**Scientist:** What surface does this 86-residue minibinder cover on the complement regulator-acquiring protein of Borreliella garinii?

The target sequence is: MQFHLDNHLESINTKLDTLSQKESEELLTAVETDMQLKQRFTKTLKATIEDYNNDVGNIKTDEEKLANHMDENYKDSSAL

The starting binder is: SEEARRYYREILRLPAEFSALVDEFARLAAKVFGLIDEYRRRGGEDEEIARRIEEGMAELDRIAERIDSVWDETEEAKRRRERALQ

Co-folded model of the target and the binder:
Amino acid sequence: MQFHLDNHLESINTKLDTLSQKESEELLTAVETDMQLKQRFTKTLKATIEDYNNDVGNIKTDEEKLANHMDENYKDSSAL
Amino acid sequence: SEEARRYYREILRLPAEFSALVDEFARLAAKVFGLIDEYRRRGGEDEEIARRIEEGMAELDRIAERIDSVWDETEEAKRRRERALQ
Repeated sequence: MQFHLDNHLESINTKLDTLSQKESEELLTAVETDMQLKQRFTKTLKATIEDYNNDVGNIKTDEEKLANHMDENYKDSSAL
Repeated sequence: SEEARRYYREILRLPAEFSALVDEFARLAAKVFGLIDEYRRRGGEDEEIARRIEEGMAELDRIAERIDSVWDETEEAKRRRERALQ
């Protein structure tokens, strides 16, 4: 909340304004490429961990469903 | 000048915020992988580890939503720049 720090940021922005149009376009392209790669890595990593969690979780969930089914068979006349 | 200043704010702020979120996501994902691996090694019966995995997966989802939000903001800023040039 100090306006003095904003003056330093404004000076930096003024220096960046001196970039040529070609230099600016190259920087923007590099930034966009970097973000695209990071988004791909994030999506791939998320899918991978979800798959791994599902594989391990499905074994546990299947065991729980079986145990619940066995317990309900004591009460559930429709299974008979 | 105003266009250049807006342009540099988009280049400096949004990509930096995006990178920080991706780093946070990767660190948490590594932790959750370790928990899943430990859960498997213990025979898939440790309910405390299972709870920590679910908490971690939910947090990964929240971070991914923030990443998507920053991506959408970046795409919108790109469209504004393109319109201002043409």

**Colleague:** It covers a long helical face. The binder's two helices lie along hydrophobic target residues, including Leu28, Met35, Leu45, Ile49 and Val56, bordered by charged ones such as Lys38, Lys46 and Glu50. All structures and mutation effects here are inferred from a prediction model and its scoring of the interface, not measured.

**Scientist:** How does the first trial, Phe33Arg/Ile53Ser, fare?

**Colleague:** It is a poorer predicted binder, so the start remains the incumbent, our running best. Binder Phe33 rests against the target's Leu45, Thr48, Ile49 and Tyr52, while binder Ile53 grazes target Asn53. The variant cannot be placed reliably. A charge may suit that largely hydrophobic patch badly, though either mutation could be responsible.

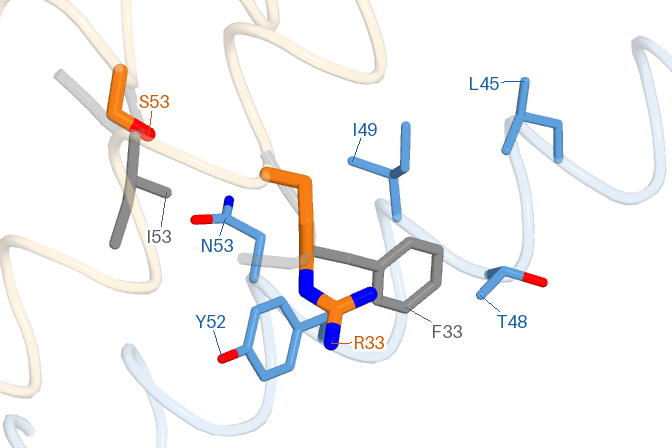
Phe33Arg/Ile53Ser is shown with old side chains gray, new ones orange, and target Leu45, Ile49, Tyr52 and Asn53 blue. The close-ups each come from a single predicted structure, whose polar contacts are dashed; a bond that most other predictions lack is treated as absent in the text.

**Scientist:** What about Ser1Thr/Val22Leu?

**Colleague:** That comes out far behind in the prediction, with no dependable pose. Binder Ser1 has no steady partner, but Val22, on the first helix, meets target Lys38. The longer leucine may crowd that spot.

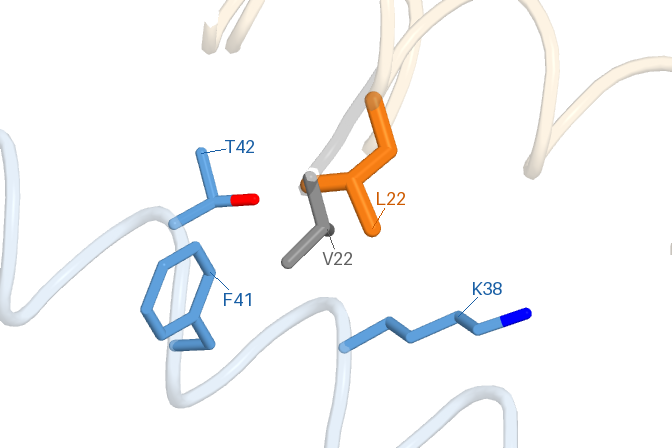
Val22Leu is shown with target Lys38, Phe41 and Thr42.

**Scientist:** And Ala29Glu/Val32Ile/Asp37Gly?

**Colleague:** It is far inferior by the score, and its placement is uncertain. The original residues touch target Leu45, touch Ile49 and hydrogen-bond to Tyr52, respectively. Glutamate probably puts a charge against hydrophobic surface, while glycine cannot make that side-chain bond.

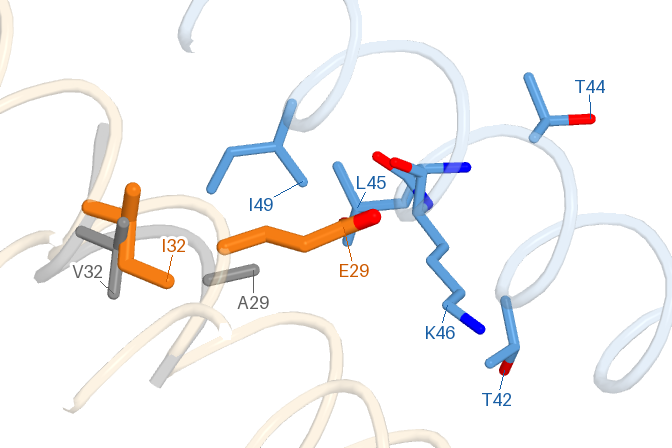
Ala29Glu/Val32Ile is overlaid on the earlier pose, beside target Leu45 and Ile49.

**Scientist:** What does Glu24Arg/Ile36Leu do?

**Colleague:** It gives a better predicted binder and becomes the incumbent. Binder position 24 has no steady contact before or after. Leu36 keeps isoleucine's packing against target Tyr52, Asn53 and Val56 but leaves Ile49. Leucine's greater preference for helices might help; the contacts alone do not explain the gain.

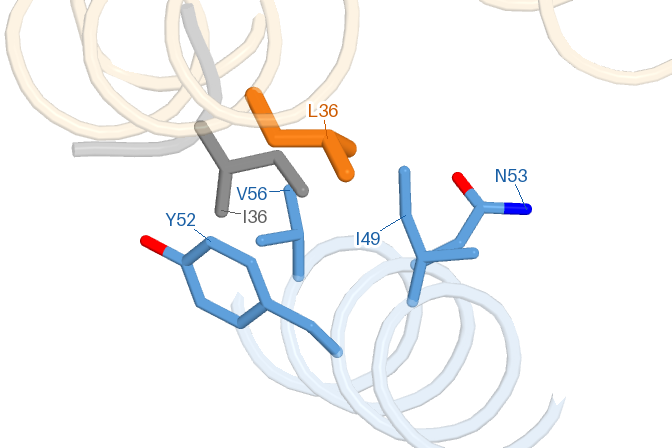
Ile36Leu is shown with target Ile49, Tyr52, Asn53 and Val56.

**Scientist:** How about Leu60Tyr/Arg81Asn, on the second helix?

**Colleague:** The prediction puts it far behind, without a trustworthy pose. Binder Leu60 lies against target Ile49, and binder Arg81 against target Leu28. Tyrosine may be too bulky for the first site, or asparagine too short for the second.

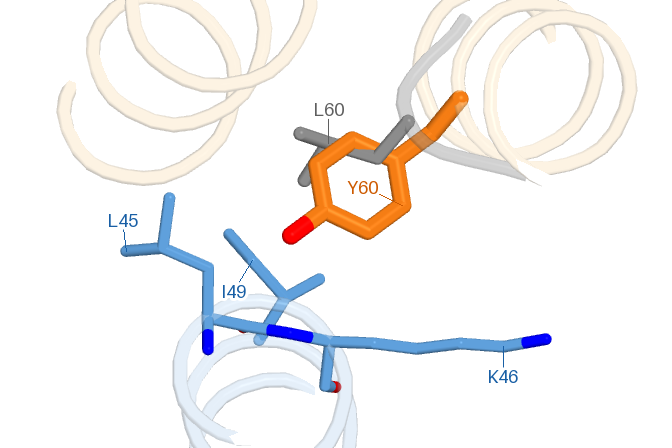
Leu60Tyr is shown with target Leu45, Lys46 and Ile49.

**Scientist:** What happens with Ala29Gly/Met57Arg/Ile67Lys?

**Colleague:** It comes out ahead in the prediction, and all three are kept. Binder Met57 packs against target Ile49, Glu50 and Asn53; arginine gives up Ile49 but forms a salt bridge with Glu50. Binder Lys67 retains isoleucine's contact with target Thr42 and adds hydrogen bonds to it and Gln39, which binder Asp68 now bonds to as well. Binder Gly29 leaves target Leu45 and only brushes Ile49. Matching polar partners plausibly helps, but no mutation can be singled out.

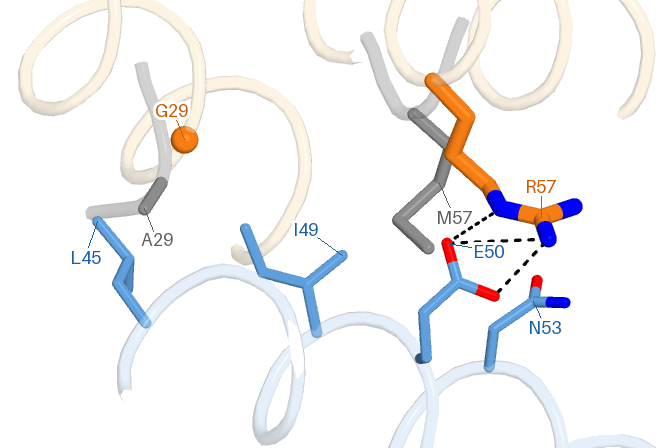
Met57Arg/Ala29Gly is shown with target Leu45, Ile49, Glu50 and Asn53.

**Scientist:** And Ile11Thr/Phe25Leu/Trp71Ser?

**Colleague:** That is a much poorer predicted binder, with no reliable placement. In the incumbent, Ile11 covers target Leu28; Phe25 covers target Thr42, Leu45 and Lys46; and Trp71 covers target Met35, Gln36 and Gln39. Shrinking all three probably removes too much hydrophobic packing.

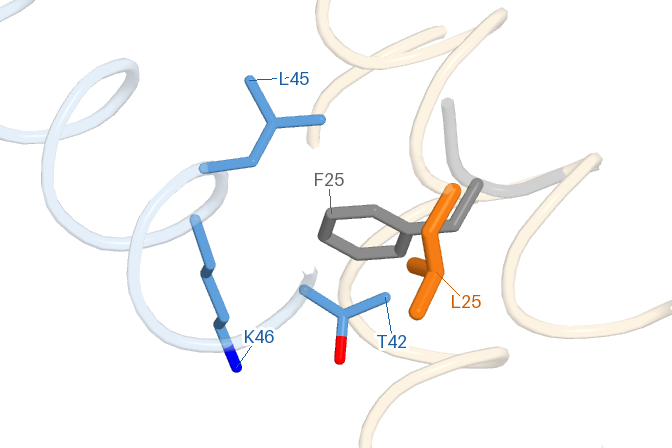
Phe25Leu is overlaid on the earlier pose, beside target Thr42, Leu45 and Lys46.

**Scientist:** Where does Phe33Leu/Gly44Ala land?

**Colleague:** Far behind in the prediction, its pose unresolved. Leucine replaces the ring lying between target Leu45 and Tyr52, while Gly44, in the binder's loop, skims target Lys60. Glycine permits backbone turns that alanine resists, so the trouble could lie in the loop.

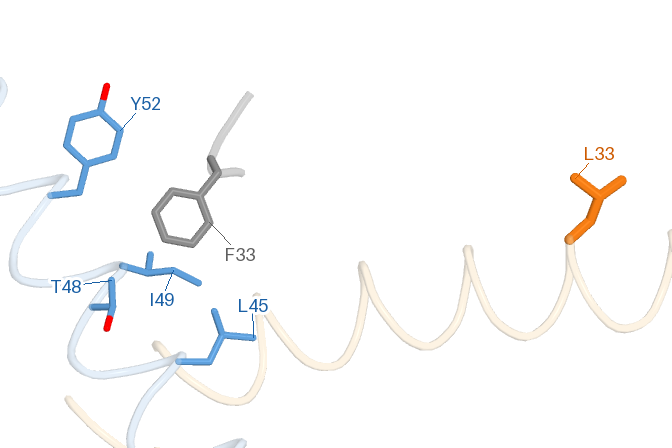
Phe33Leu is overlaid on the earlier pose, beside target Leu45, Thr48, Ile49 and Tyr52.

**Scientist:** What about Tyr8Leu/Tyr39Leu?

**Colleague:** It is superior by the score and takes over as incumbent. The leucines keep the tyrosines' respective target partners, Leu28 and Val56, and binder Leu12 gains target Leu27. These aliphatic partners apparently need no aromatic ring, though the source of the improvement is unclear.

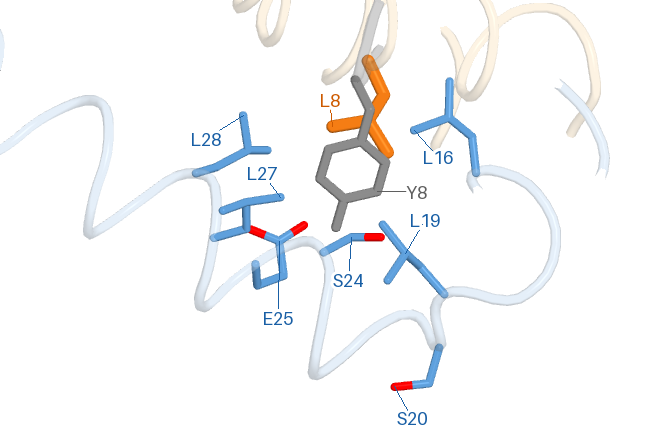
Tyr8Leu is shown with target Ser24, Leu27 and Leu28.

**Scientist:** How does Pro15Ala/Phe33Leu compare?

**Colleague:** It is a better predicted binder, and both mutations carry forward. Binder position 15 shifts from target Val31 to Met35, while Leu33 keeps only target Ile49 from the ring's patch. Removing a proline may regularize the first helix. Phe33Leu has now appeared in both a loss and a gain, so the surrounding mutations seem to matter.

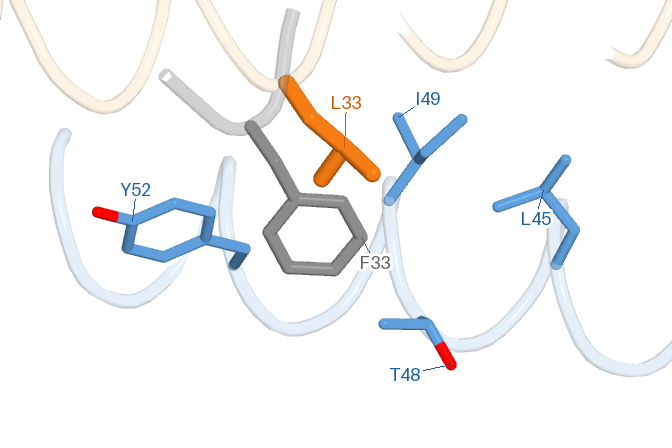
Phe33Leu is shown with target Leu45, Thr48, Ile49 and Tyr52.

**Scientist:** And Leu39Glu/Leu60Phe?

**Colleague:** By the score, it is inferior. Binder Phe60 reaches target Leu45, Lys46 and Ile49, where leucine only grazes Ile49. However, binder positions 39 and 36 both lose target Val56, and binder Phe25 loses target Lys46. Glutamate probably suits valine poorly, and the new ring may displace its neighbor.

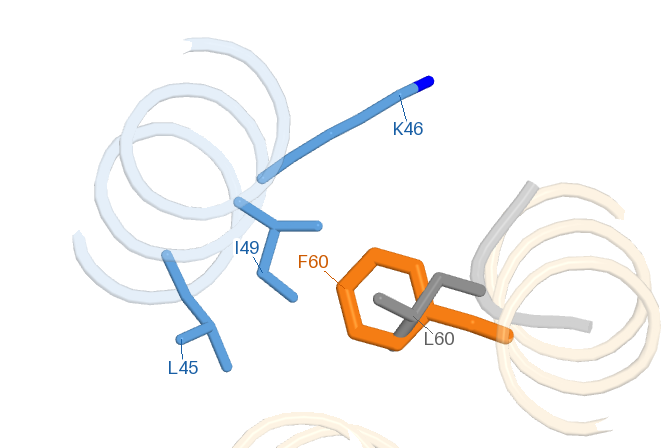
Leu60Phe is shown with target Leu45, Lys46 and Ile49.

**Scientist:** What comes of Glu45Arg/Lys67Ile?

**Colleague:** The prediction is about level, so the incumbent stays. In the binder's loop, Glu45 touches target Lys60 and sits near the like-charged Glu63; arginine makes a salt bridge with Glu63 instead. Meanwhile, binder positions 67 and 68 lose their hydrogen bonds to target Gln39. The effects might cancel, or both might be small.

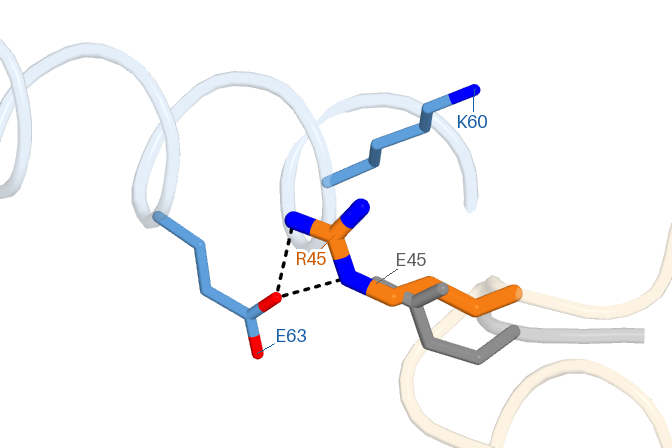
Glu45Arg is shown with target Lys60 and Glu63.

**Scientist:** And Glu45Arg/Glu65Asp?

**Colleague:** It roughly ties by the score and is not kept. The bridge to target Glu63 forms again, and binder position 65 has no steady contact either way. This suggests the bridge adds little, perhaps because water competes for those charges.

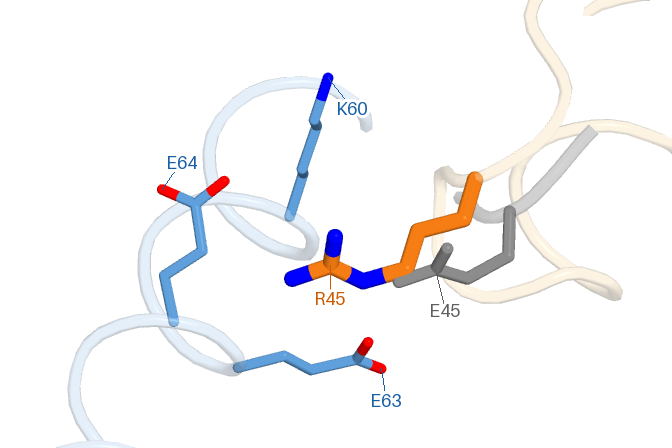
Glu45Arg is shown with target Lys60, Glu63 and Glu64.

**Scientist:** How does Leu8His/Leu33Ile do?

**Colleague:** It falls far behind in the prediction. Binder position 8 goes from brushing target Ser24 to resting on Leu28, and Ile33 touches target Tyr52 as well as Ile49. But the pose shifts, separating binder Asp37 from target Tyr52 and binder Phe25 from target Lys46. Those losses may outweigh the new contacts.

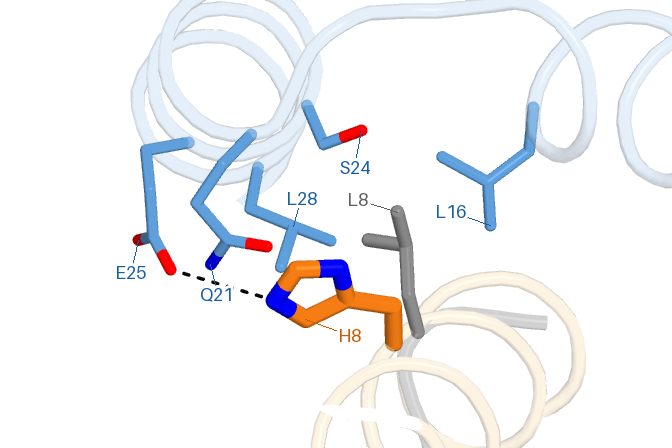
Leu8His is shown with target Ser24, Glu25 and Leu28.

**Scientist:** What about Leu12Glu/Phe25Leu?

**Colleague:** A much poorer predicted binder results. Binder Leu12 nestles against target Leu16 and Leu27, whereas glutamate hardly reaches target Ile12 and Leu27. Binder Leu25 keeps target Thr42 but loses Leu45 and Lys46. Farther along, binder Arg40 lets go of target Tyr52. Thinner packing at two hydrophobic sites is a likely cause.

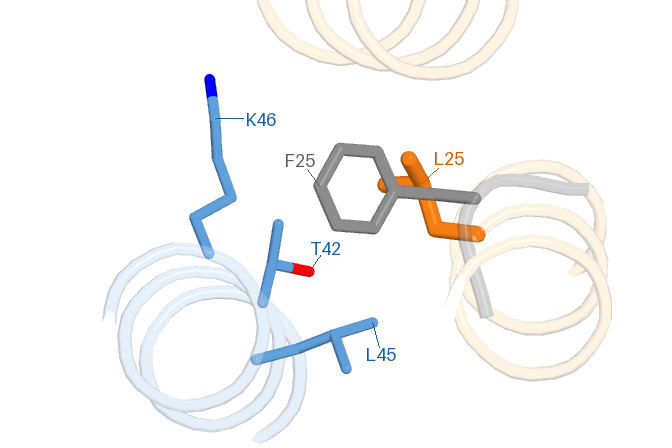
Phe25Leu is shown with target Thr42, Leu45 and Lys46.

**Scientist:** And Ala26Tyr/Trp71Leu?

**Colleague:** The score is essentially unchanged, and the incumbent holds. Binder Tyr26 extends alanine's contact with target Phe41 to Thr42 and Leu45. Binder Leu71 keeps target Met35 and Gln39 but loses Gln36. Leucine may suffice there, or the tyrosine may compensate.

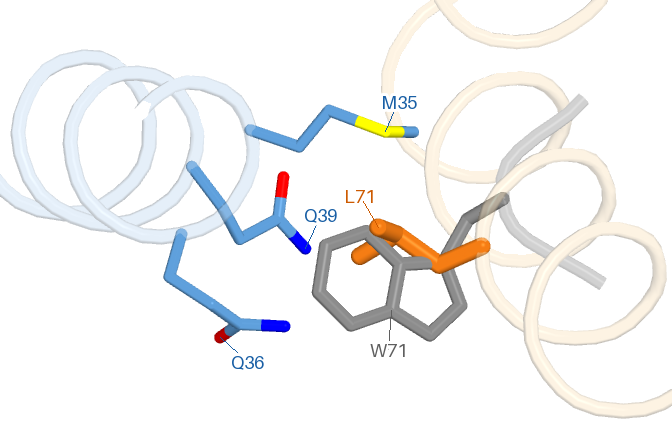
Trp71Leu is shown with target Met35, Gln36 and Gln39.

**Scientist:** Which design is best overall?

**Colleague:** The one carrying Tyr8Leu/Pro15Ala/Glu24Arg/Ala29Gly/Phe33Leu/Ile36Leu/Tyr39Leu/Met57Arg/Ile67Lys. It is a far better predicted binder than the start, with a confidently modelled interface.

Its sequence is: SEEARRYLREILRLAAEFSALVDRFARLGAKVLGLLDELRRRGGEDEEIARRIEEGRAELDRIAERKDSVWDETEEAKRRRERALQ

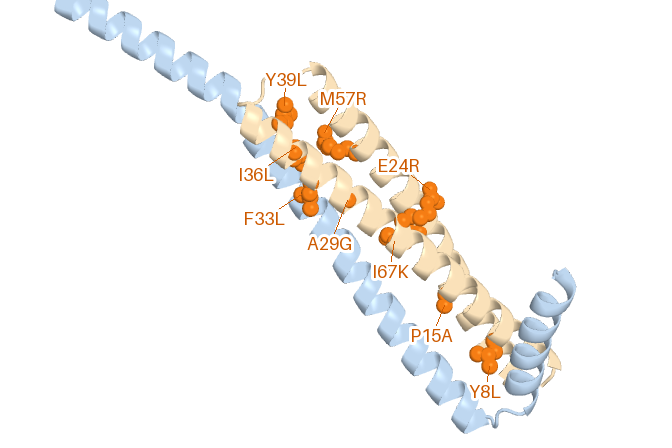
The whole complex shows the target pale blue, the binder pale orange, and side chains that differ from the start as orange spheres.

**Scientist:** So what does this target want from a binder?

**Colleague:** The predictions favor a hydrophobic stripe along the binder's first helix: Leu12 against target Leu16 and Leu27, compact Val22 against target Lys38 and Phe41, aromatic Phe25 across target Thr42, Leu45 and Lys46, and leucines at 33, 36 and 39 along the target's Ile49, Tyr52 and Val56. Binder Ala15 and a sizeable hydrophobic residue at 71 cover target Met35.

Around that stripe, they favor matched polar partners, with binder Arg57 at target Glu50, binder Asp61 at target Lys46, and binder Asp37 and Arg40 at target Tyr52. Binder Lys67 bonds to target Gln39 but seems replaceable.

They disfavor designs with charges at binder positions 12, 29, 33 or 39, leucine at 22 or 25, or aromatic rings at 60. Because every trial combines mutations, each preference is an inference, and an added contact does not by itself make a better predicted binder.